The binder covered a surface made mostly of strands on a pathogenicity island protein from Mammaliicoccus. Leucine, isoleucine and methionine side chains formed a hydrophobic patch there, accompanied by glutamates, aromatic rings and loops bearing a histidine and a tyrosine. All structures and outcomes below came from a structure prediction model and its interface score, and none was confirmed by experiment.

The target sequence, possibly one domain of the protein: MECTKVHKQLRQIGMLTGIEDEMYMFAISHVSTIYLELKDGKWHCWRERYQVDKPTDIKLISSDSDFNTVKREMKKYIDYCNKYWNTK

The starting binder, an antibody Fv: VH: EVQLVESGGGLVQPGGSLRLSCAASGFTFSDYNMTWVRQAPGKGLEWIGYINSDGSRTYYASWAKSRSTISRDTSKNTVYLQMGSLRAEDMAVYYCARINAELLGALDAWGQGTTVTVSS VL: AIRMTQSPSSFSASTGDRVTITCQASESIGQFLSWYQQKPGKAPKLLIYYASKLQSGVPSRFSGSGSGTDFTLTISSLQPEDFATYYCAQSLGPSAIFIVFGGGTKVEIK

In silico complex, binder last:
Amino acid sequence: MECTKVHKQLRQIGMLTGIEDEMYMFAISHVSTIYLELKDGKWHCWRERYQVDKPTDIKLISSDSDFNTVKREMKKYIDYCNKYWNTK
Amino acid sequence: EVQLVESGGGLVQPGGSLRLSCAASGFTFSDYNMTWVRQAPGKGLEWIGYINSDGSRTYYASWAKSRSTISRDTSKNTVYLQMGSLRAEDMAVYYCARINAELLGALDAWGQGTTVTVSS
Amino acid sequence: AIRMTQSPSSFSASTGDRVTITCQASESIGQFLSWYQQKPGKAPKLLIYYASKLQSGVPSRFSGSGSGTDFTLTISSLQPEDFATYYCAQSLGPSAIFIVFGGGTKVEIK
Repeated sequence: MECTKVHKQLRQIGMLTGIEDEMYMFAISHVSTIYLELKDGKWHCWRERYQVDKPTDIKLISSDSDFNTVKREMKKYIDYCNKYWNTK
Repeated sequence: EVQLVESGGGLVQPGGSLRLSCAASGFTFSDYNMTWVRQAPGKGLEWIGYINSDGSRTYYASWAKSRSTISRDTSKNTVYLQMGSLRAEDMAVYYCARINAELLGALDAWGQGTTVTVSS
Repeated sequence: AIRMTQSPSSFSASTGDRVTITCQASESIGQFLSWYQQKPGKAPKLLIYYASKLQSGVPSRFSGSGSGTDFTLTISSLQPEDFATYYCAQSLGPSAIFIVFGGGTKVEIK
């Protein structure tokens, strides 16, 4: 519905909608997931990685009120992860 | 043994509110994300919301967001669901469940549920 | 948002039958799909996680398969205690921040 430009761009990257207009996600691997959240006019992007017998590892990727800035940093991180694991 | 026990259900009037509790035992409560799920009579399972292990993040289904609050108290090993503005469609069995990241997000422990009945 | 469609909604079967239940996601969810069994008056019980992995204590007659959008739960030889309702659920990622259940499949004794 109100997923016009942002939603379309996120779908093009392969992001899934978790909560409409609030939370999107992309599974990097079976243990790592990227989250993208809109909260108080700012976009927040982070990665969570499950670890055995340790707290979940959280990496902040980008946080900005400008969607295109966060989208760019998120896409760079996804592309890095794909290249890293494909060469290993 | 891992156990989850919901309580606080009962009969409420339309427009009323409830506070449900989910007492956890048999595991390190502070290590786990938790979720609430409900089931109306004769219907399927419906996700309500989520709270992460330290309680710093909560997320809700869109229908629940305006009138629900999930919280947790590590000292009591308890998760709470507060719901207001109750309606007939809120009549259901309410379950809490443990999210197991080792099982890649599966709900590996469920309580037996607490029943909420909304009178006319 | 992601939708999960289960089929059939119900069916009758006999002890010893091979039973197959399907679940479709509206978007690819990889293998982040779990299966739950629920008997009348009881809480759901985890059977399968990550599409195909058997939960501890679950009999080996249960198996799961699929990836992406199409998933199957199979009971190789139906037992009397298997008459129940089965639910699939997606919970993308180990944190399972949001969960979507299928509508359920009721397996009844013929």

Residues were numbered sequentially along each chain, not by an antibody scheme. Each design was built on and compared with the reference, the best design so far, which at first was the starting antibody.

## Design 1: Leu104 and Phe98

Swapping heavy-chain Leu104 to Phe and light-chain Phe98 to Pro was predicted to be severely damaging. Leu104, in CDR-H3, had rested against target His30, while Phe98, in CDR-L3, had covered target Gly18, Ile19, Met23 and Met25. The variant could not be placed reliably on the target. Proline has little of phenylalanine's reach and restricts the backbone, so it may have left that patch uncovered, although the bulkier residue at heavy-chain 104 could also have contributed.

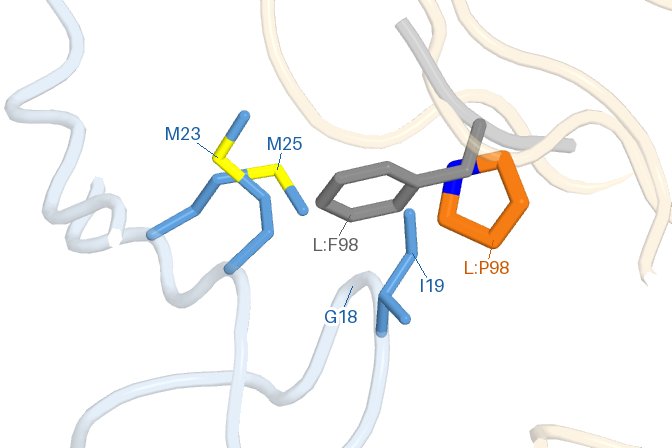
Light-chain Phe98 to Pro, with the old side chain gray, the new one orange, and target Gly18, Ile19, Met23 and Met25 blue. In every panel, a dashed line is a polar contact in that particular model; the text follows the consensus of the predictions, so the two can differ.

## Design 2: Ala101 and Glu102

Heavy-chain Ala101 to Pro and Glu102 to Asp, both in CDR-H3, were predicted to be tolerated, with no clear gain, so the reference stayed. Both original residues had leaned on target Tyr50. Proline kept that contact, and the shorter aspartate traded packing for a hydrogen bond to the tyrosine. Elsewhere, the backbone of light-chain Ala1 gained a hydrogen bond to target Glu20. New hydrogen bonds can bring little, because polar groups give up water to form them.

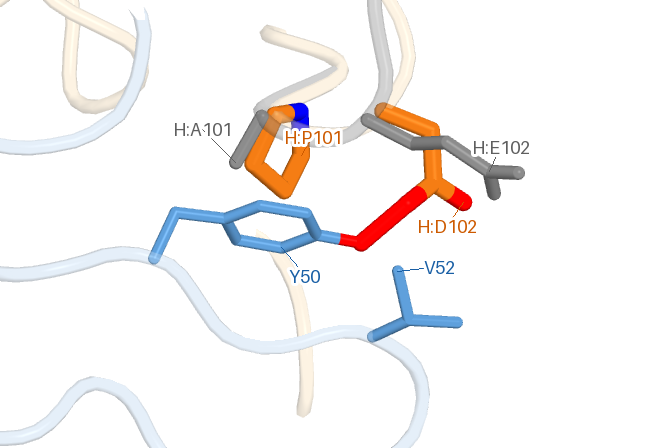
Heavy-chain Glu102 to Asp and Ala101 to Pro, beside target Tyr50 and Val52.

## Design 3: Arg57 and Glu102

With heavy-chain Arg57 to Leu and Glu102 to Asp, predicted binding was much weaker. Arg57, in CDR-H2, had lain against target Trp46, and Glu102 against target Tyr50, but no dependable complex emerged afterward. Since the aspartate had been tolerated in design 2, suspicion fell on the leucine. Arginine's flat, positive tip suits an aromatic ring with acidic neighbours, and leucine offers neither that shape nor that charge.

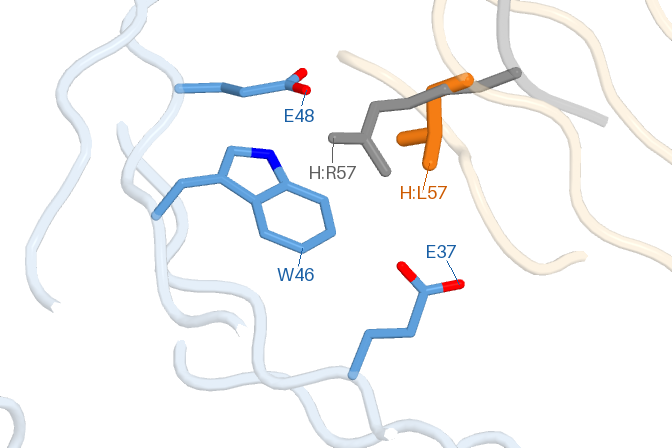
Heavy-chain Arg57 to Leu, with target Glu37, Trp46 and Glu48.

## Design 4: Pro94 and Phe98

Light-chain Pro94 to Asp and Phe98 to Leu were expected to hurt badly. Pro94, in CDR-L3, had nestled against target Val31 and Tyr50, and Phe98 had occupied the methionine-rich patch. The new binding position was uncertain. Aspartate may have loosened the loop and brought charge to a nonpolar contact, while leucine, though hydrophobic, may have covered too little surface.

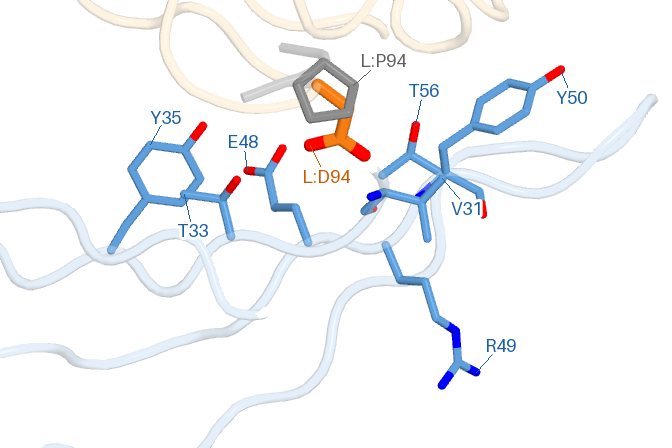
Light-chain Pro94 to Asp, amid target residues including Val31, Thr33 and Tyr50.

## Design 5: Ser95 and Phe98

The design with light-chain Ser95 to Ala and Phe98 to Tyr was far inferior by the score. Ser95, in CDR-L3, had hydrogen-bonded to target Glu48, which an alanine side chain cannot do. Tyrosine added a hydroxyl to the ring that had covered the hydrophobic patch. Either the lost hydroxyl or the added one could have been costly, but the modelled complex was too doubtful to show new contacts.

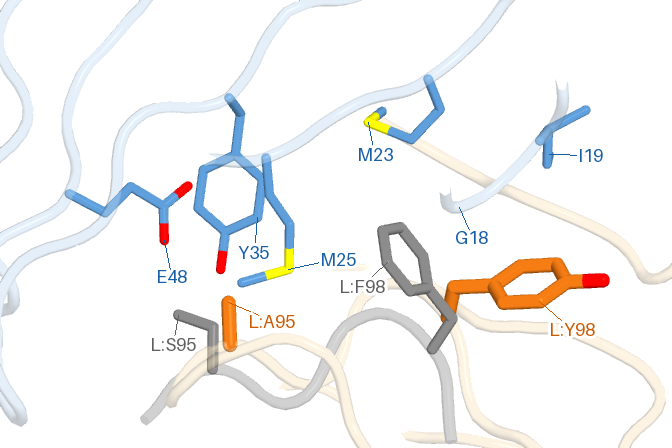
Light-chain Phe98 to Tyr and Ser95 to Ala, near target Ile19, Met23, Met25 and Glu48.

## Design 6: Arg57 and Ser28

Heavy-chain Arg57 to Ile with light-chain Ser28 to Thr was expected to give a much weaker binder. Ser28, in CDR-L1, had only grazed target Leu16, whereas Arg57 had pressed against target Trp46. The antibody no longer had a convincing placement. As in design 3, a branched hydrocarbon seemed a poor substitute for arginine, though neither design tested that swap alone.

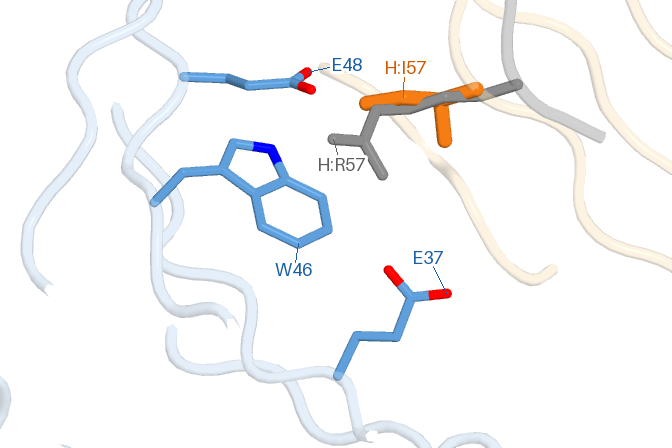
Heavy-chain Arg57 to Ile, next to target Glu37, Trp46 and Glu48.

## Design 7: Tyr50 and Ser95

Predicted binding became far weaker after light-chain Tyr50 to Ile and Ser95 to Ile. The tyrosine, in CDR-L2, had met target His30, and the serine had bonded to target Glu48. No trustworthy arrangement was found for the variant. Isoleucine has neither a ring to set against histidine nor a hydroxyl to offer a carboxylate, so both swaps were plausible causes.

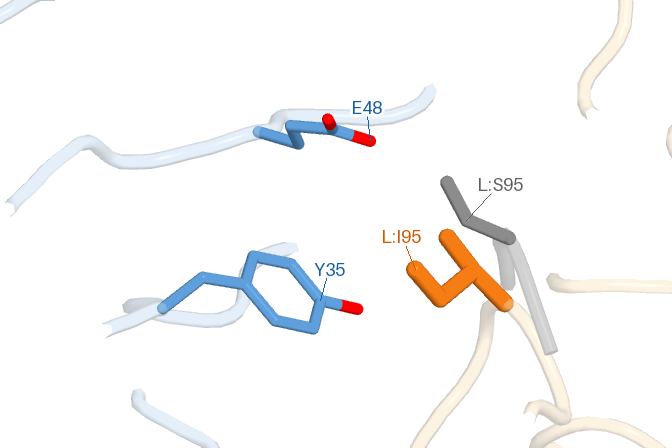
Light-chain Ser95 to Ile, with target Tyr35 and Glu48.

## Design 8: Phe32 and Gly93

Light-chain Phe32 to Asp and Gly93 to His were expected to hurt. Phe32, in CDR-L1, had sat against target Ala27 and His30, and aspartate kept no consistent contact. Gly93, in CDR-L3, had just brushed target Thr33. Its replacement packed against target His30 and Val31, hydrogen-bonded to the backbone of target Ser29 and His30, and bonded to Thr33 through its own backbone. These gains may have been outweighed by the lost aromatic packing or by strain in the loop.

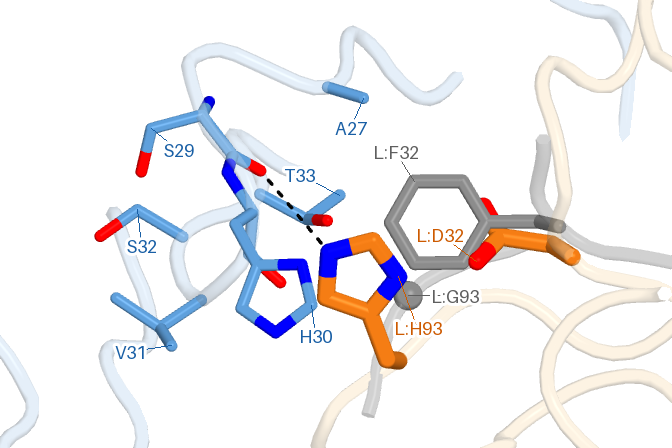
Light-chain Gly93 to His and Phe32 to Asp, beside target Ala27 and Ser29 through Thr33.

## Design 9: Phe32 and Phe98

Light-chain Phe32 to Tyr and Phe98 to Pro were predicted to be highly damaging. Whether the tyrosine still reached target Ala27 and His30 could not be judged, because the complex was poorly defined. This repeated the result of design 1 with a different partner swap, adding to the suspicion that the patch around target Met23 needed the phenyl ring of light-chain Phe98.

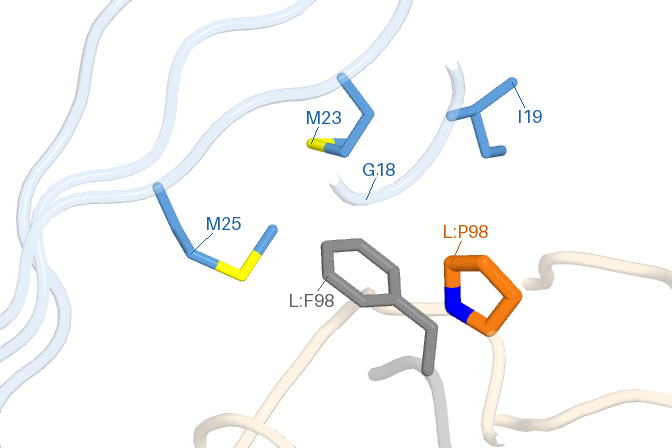
Light-chain Phe98 to Pro, facing target Gly18, Ile19, Met23 and Met25.

## Design 10: Glu102 and Leu92

Heavy-chain Glu102 to Asp with light-chain Leu92 to Ile was expected to give a much stronger binder, and both swaps passed into the new reference. Asp102 packed against target Tyr50, as glutamate had, and added a hydrogen bond to it. Ile92, in CDR-L3, touched the same target residues as leucine, Leu16 and Met25. Isoleucine branches closer to the backbone, which may have improved the fit or steadied the loop. The neutral result with aspartate in design 2 hinted that isoleucine mattered, without isolating it.

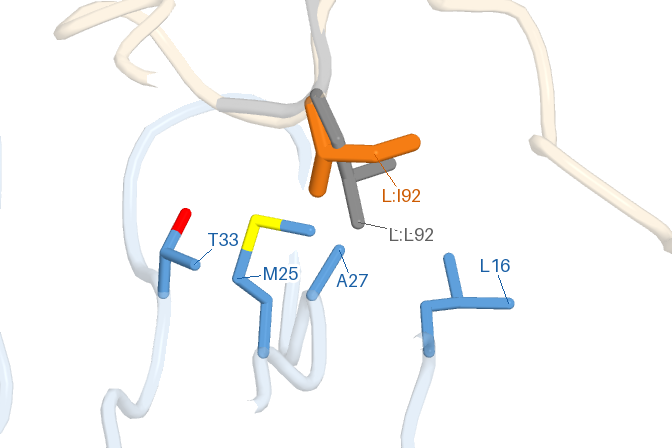
Light-chain Leu92 to Ile, with target Leu16, Met25, Ala27 and Thr33.

## Design 11: Phe32 and Ile92

Light-chain Phe32 to Trp and Ile92 to Leu produced a design far inferior to the new reference by the score. Tryptophan retained the contacts with target Ala27 and His30, and the restored leucine those with target Leu16 and Met25. The contacts therefore did not explain the drop, although it agreed with a preference for isoleucine at light-chain 92.

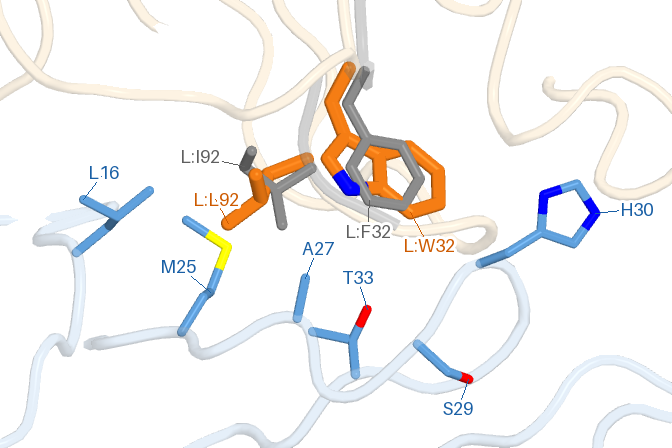
Light-chain Ile92 to Leu and Phe32 to Trp, near target Leu16, Met25, Ala27 and His30.

## Design 12: Gln31 and Ile92

After light-chain Gln31 to Glu and Ile92 to Leu, predicted binding was much weaker. Neither residue at position 31, in CDR-L1, engaged the target steadily. Leucine still met target Leu16 and Met25, and heavy-chain Tyr59 gained packing against target Ile19, so the contacts again offered no explanation. The return to leucine, shared with design 11, was the likelier cause, though the added negative charge could not be excluded.

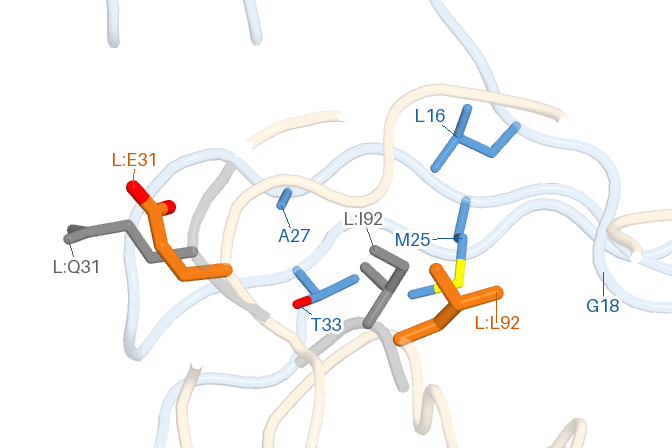
Light-chain Ile92 to Leu and Gln31 to Glu, with target Leu16, Met25 and their neighbours.

## Design 13: Tyr50 and Gly93

Light-chain Tyr50 to Arg and Gly93 to Glu were expected to hurt greatly. The tyrosine had flanked target His30, and the glycine had scarcely reached target Thr33. With both replaced by long, charged side chains, the antibody found no well-supported position. Losing a ring beside the histidine, or crowding the space left by glycine, might have been responsible.

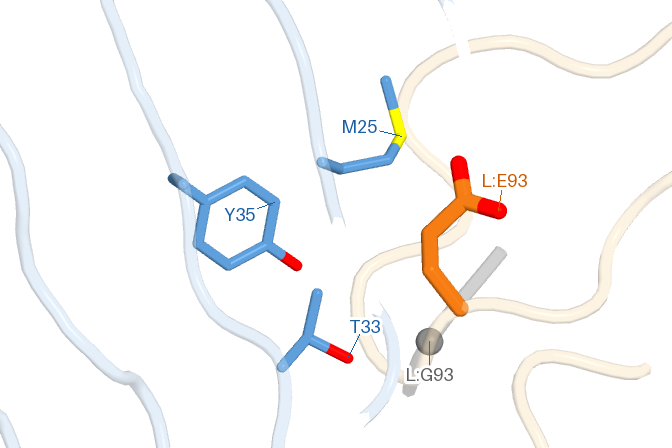
Light-chain Gly93 to Glu, beside target Met25, Thr33 and Tyr35.

## Design 14: Ser28 and Pro94

The pairing of light-chain Ser28 to Gln and Pro94 to Ser was predicted to be very damaging. Position 28 skimmed target Leu16 both before and after. At position 94, proline's packing against target Val31 and Tyr50 dwindled to a faint touch on Tyr50. Together with design 4, this suggested that proline's rigid, nonpolar ring suited these target loops better than a small polar side chain.

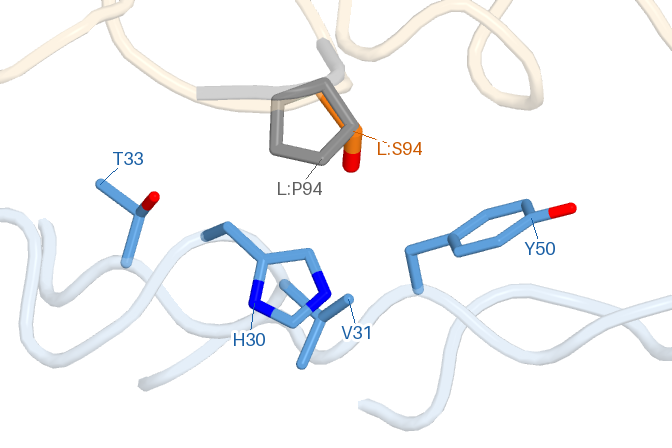
Light-chain Pro94 to Ser, with target His30, Val31, Thr33 and Tyr50.

## Design 15: Ala101 and Phe32

Heavy-chain Ala101 to Pro and light-chain Phe32 to Trp were expected to help, and both were carried into the reference. Proline kept alanine's contact with target Tyr50, and tryptophan stayed against target Ala27 and His30. Elsewhere, light-chain Ile2 and Glu27 left target Leu16, and Glu27 instead packed against target Arg11 and hydrogen-bonded to the backbone and side chain of target Thr17. A stiffer CDR-H3 or a broader ring may have adjusted the fit, but their effects could not be separated. Tryptophan's presence here also made leucine the more probable problem in design 11.

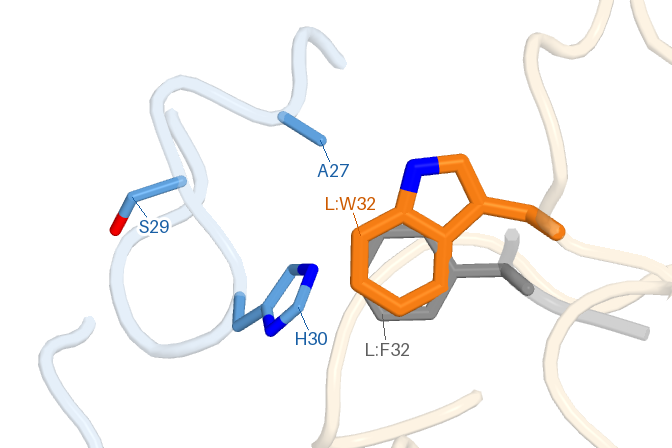
Light-chain Phe32 to Trp, next to target Ala27, Ser29 and His30.

## Design 16: Arg57 and Phe98

With heavy-chain Arg57 to Trp and light-chain Phe98 to Gln, the antibody was expected to be a far weaker binder. In the reference, Arg57 both lay against target Trp46 and formed a salt bridge with target Glu48, while Phe98 still covered the hydrophobic patch. The variant's placement was unreliable. Each swap looked like a chemical mismatch, since tryptophan cannot form a salt bridge and glutamine is polar.

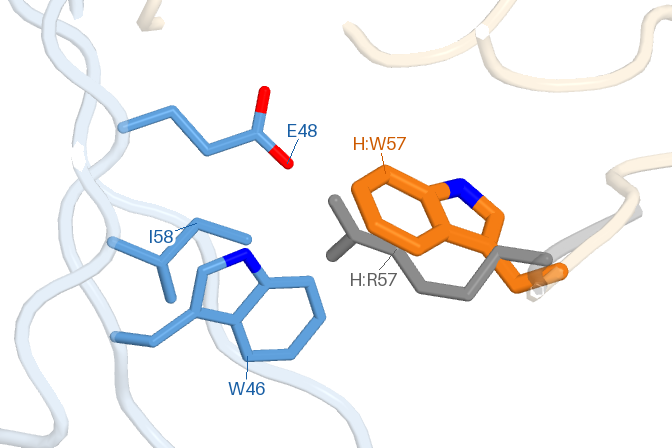
Heavy-chain Arg57 to Trp, overlaid on the reference's pose, with target Trp46, Glu48 and Ile58.

## Design 17: Leu104 and Gly93

Heavy-chain Leu104 to Ile and light-chain Gly93 to Phe made predicted binding much weaker. Leu104 had bordered target His30, and Gly93 had lightly touched target Thr33. No credible complex remained to inspect. Every design replacing this glycine had fared worse, so its small size or backbone freedom may have mattered, though altered branching at heavy-chain 104 was also a possible cause.

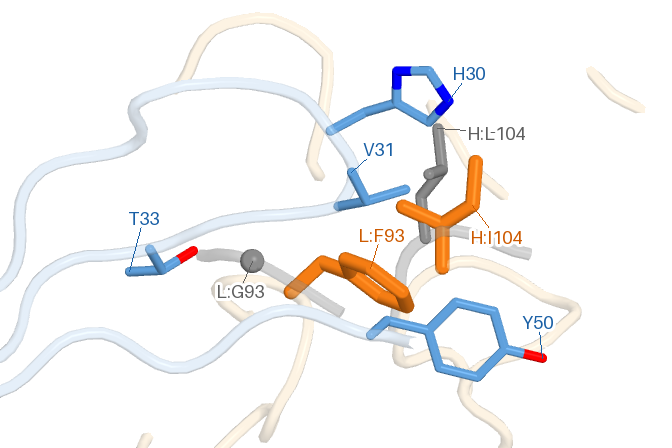
Light-chain Gly93 to Phe and heavy-chain Leu104 to Ile, near target His30, Val31, Thr33 and Tyr50.

## What the predictions favored

Design 15 was the best overall, with a confidently modelled interface and far stronger predicted binding than the start. It carried heavy-chain Ala101 to Pro and Glu102 to Asp, and light-chain Phe32 to Trp and Leu92 to Ile.

Its sequence: VH: EVQLVESGGGLVQPGGSLRLSCAASGFTFSDYNMTWVRQAPGKGLEWIGYINSDGSRTYYASWAKSRSTISRDTSKNTVYLQMGSLRAEDMAVYYCARINPDLLGALDAWGQGTTVTVSS VL: AIRMTQSPSSFSASTGDRVTITCQASESIGQWLSWYQQKPGKAPKLLIYYASKLQSGVPSRFSGSGSGTDFTLTISSLQPEDFATYYCAQSIGPSAIFIVFGGGTKVEIK

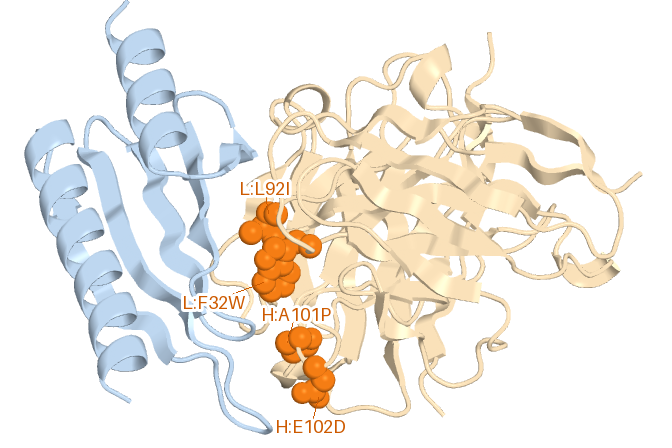
The whole final complex, with the target pale blue, the binder pale orange and the side chains changed from the start as orange spheres.

Because swaps always came in pairs, preferences at single positions remained inferences. On the target's hydrophobic strands, the predictions favored closely fitting nonpolar side chains: light-chain Phe98 over target Gly18, Ile19, Met23 and Met25, and light-chain Ile92 against target Leu16 and Met25. At the target's loops they mostly favored rings. Light-chain Trp32, Tyr50 and Pro94 joined heavy-chain Leu104 around target His30, while target Tyr50 was held by that same Pro94, heavy-chain Pro101 and the hydrogen-bonding heavy-chain Asp102.

The target's glutamates were matched by positive charges and hydroxyls. Heavy-chain Arg57 and light-chain Ser95 engaged target Glu48, with the arginine also covering target Trp46. Heavy-chain Tyr59 and Lys65 paired with target Glu37 and Glu22, respectively, but were never varied. Nor were light-chain Ile97, against target Tyr35, and light-chain Glu27, which ended in a salt bridge with target Arg11.

The predictions disfavored designs that put a hydrophobic residue at heavy-chain 57, stripped the ring from light-chain 32 or 50, or replaced light-chain Gly93, Pro94, Ser95 or Phe98. Even leucine in place of light-chain Ile92 accompanied large losses. What they favored was keeping those contacts intact while making modest changes in length, branching, rigidity and ring size at positions already touching the target.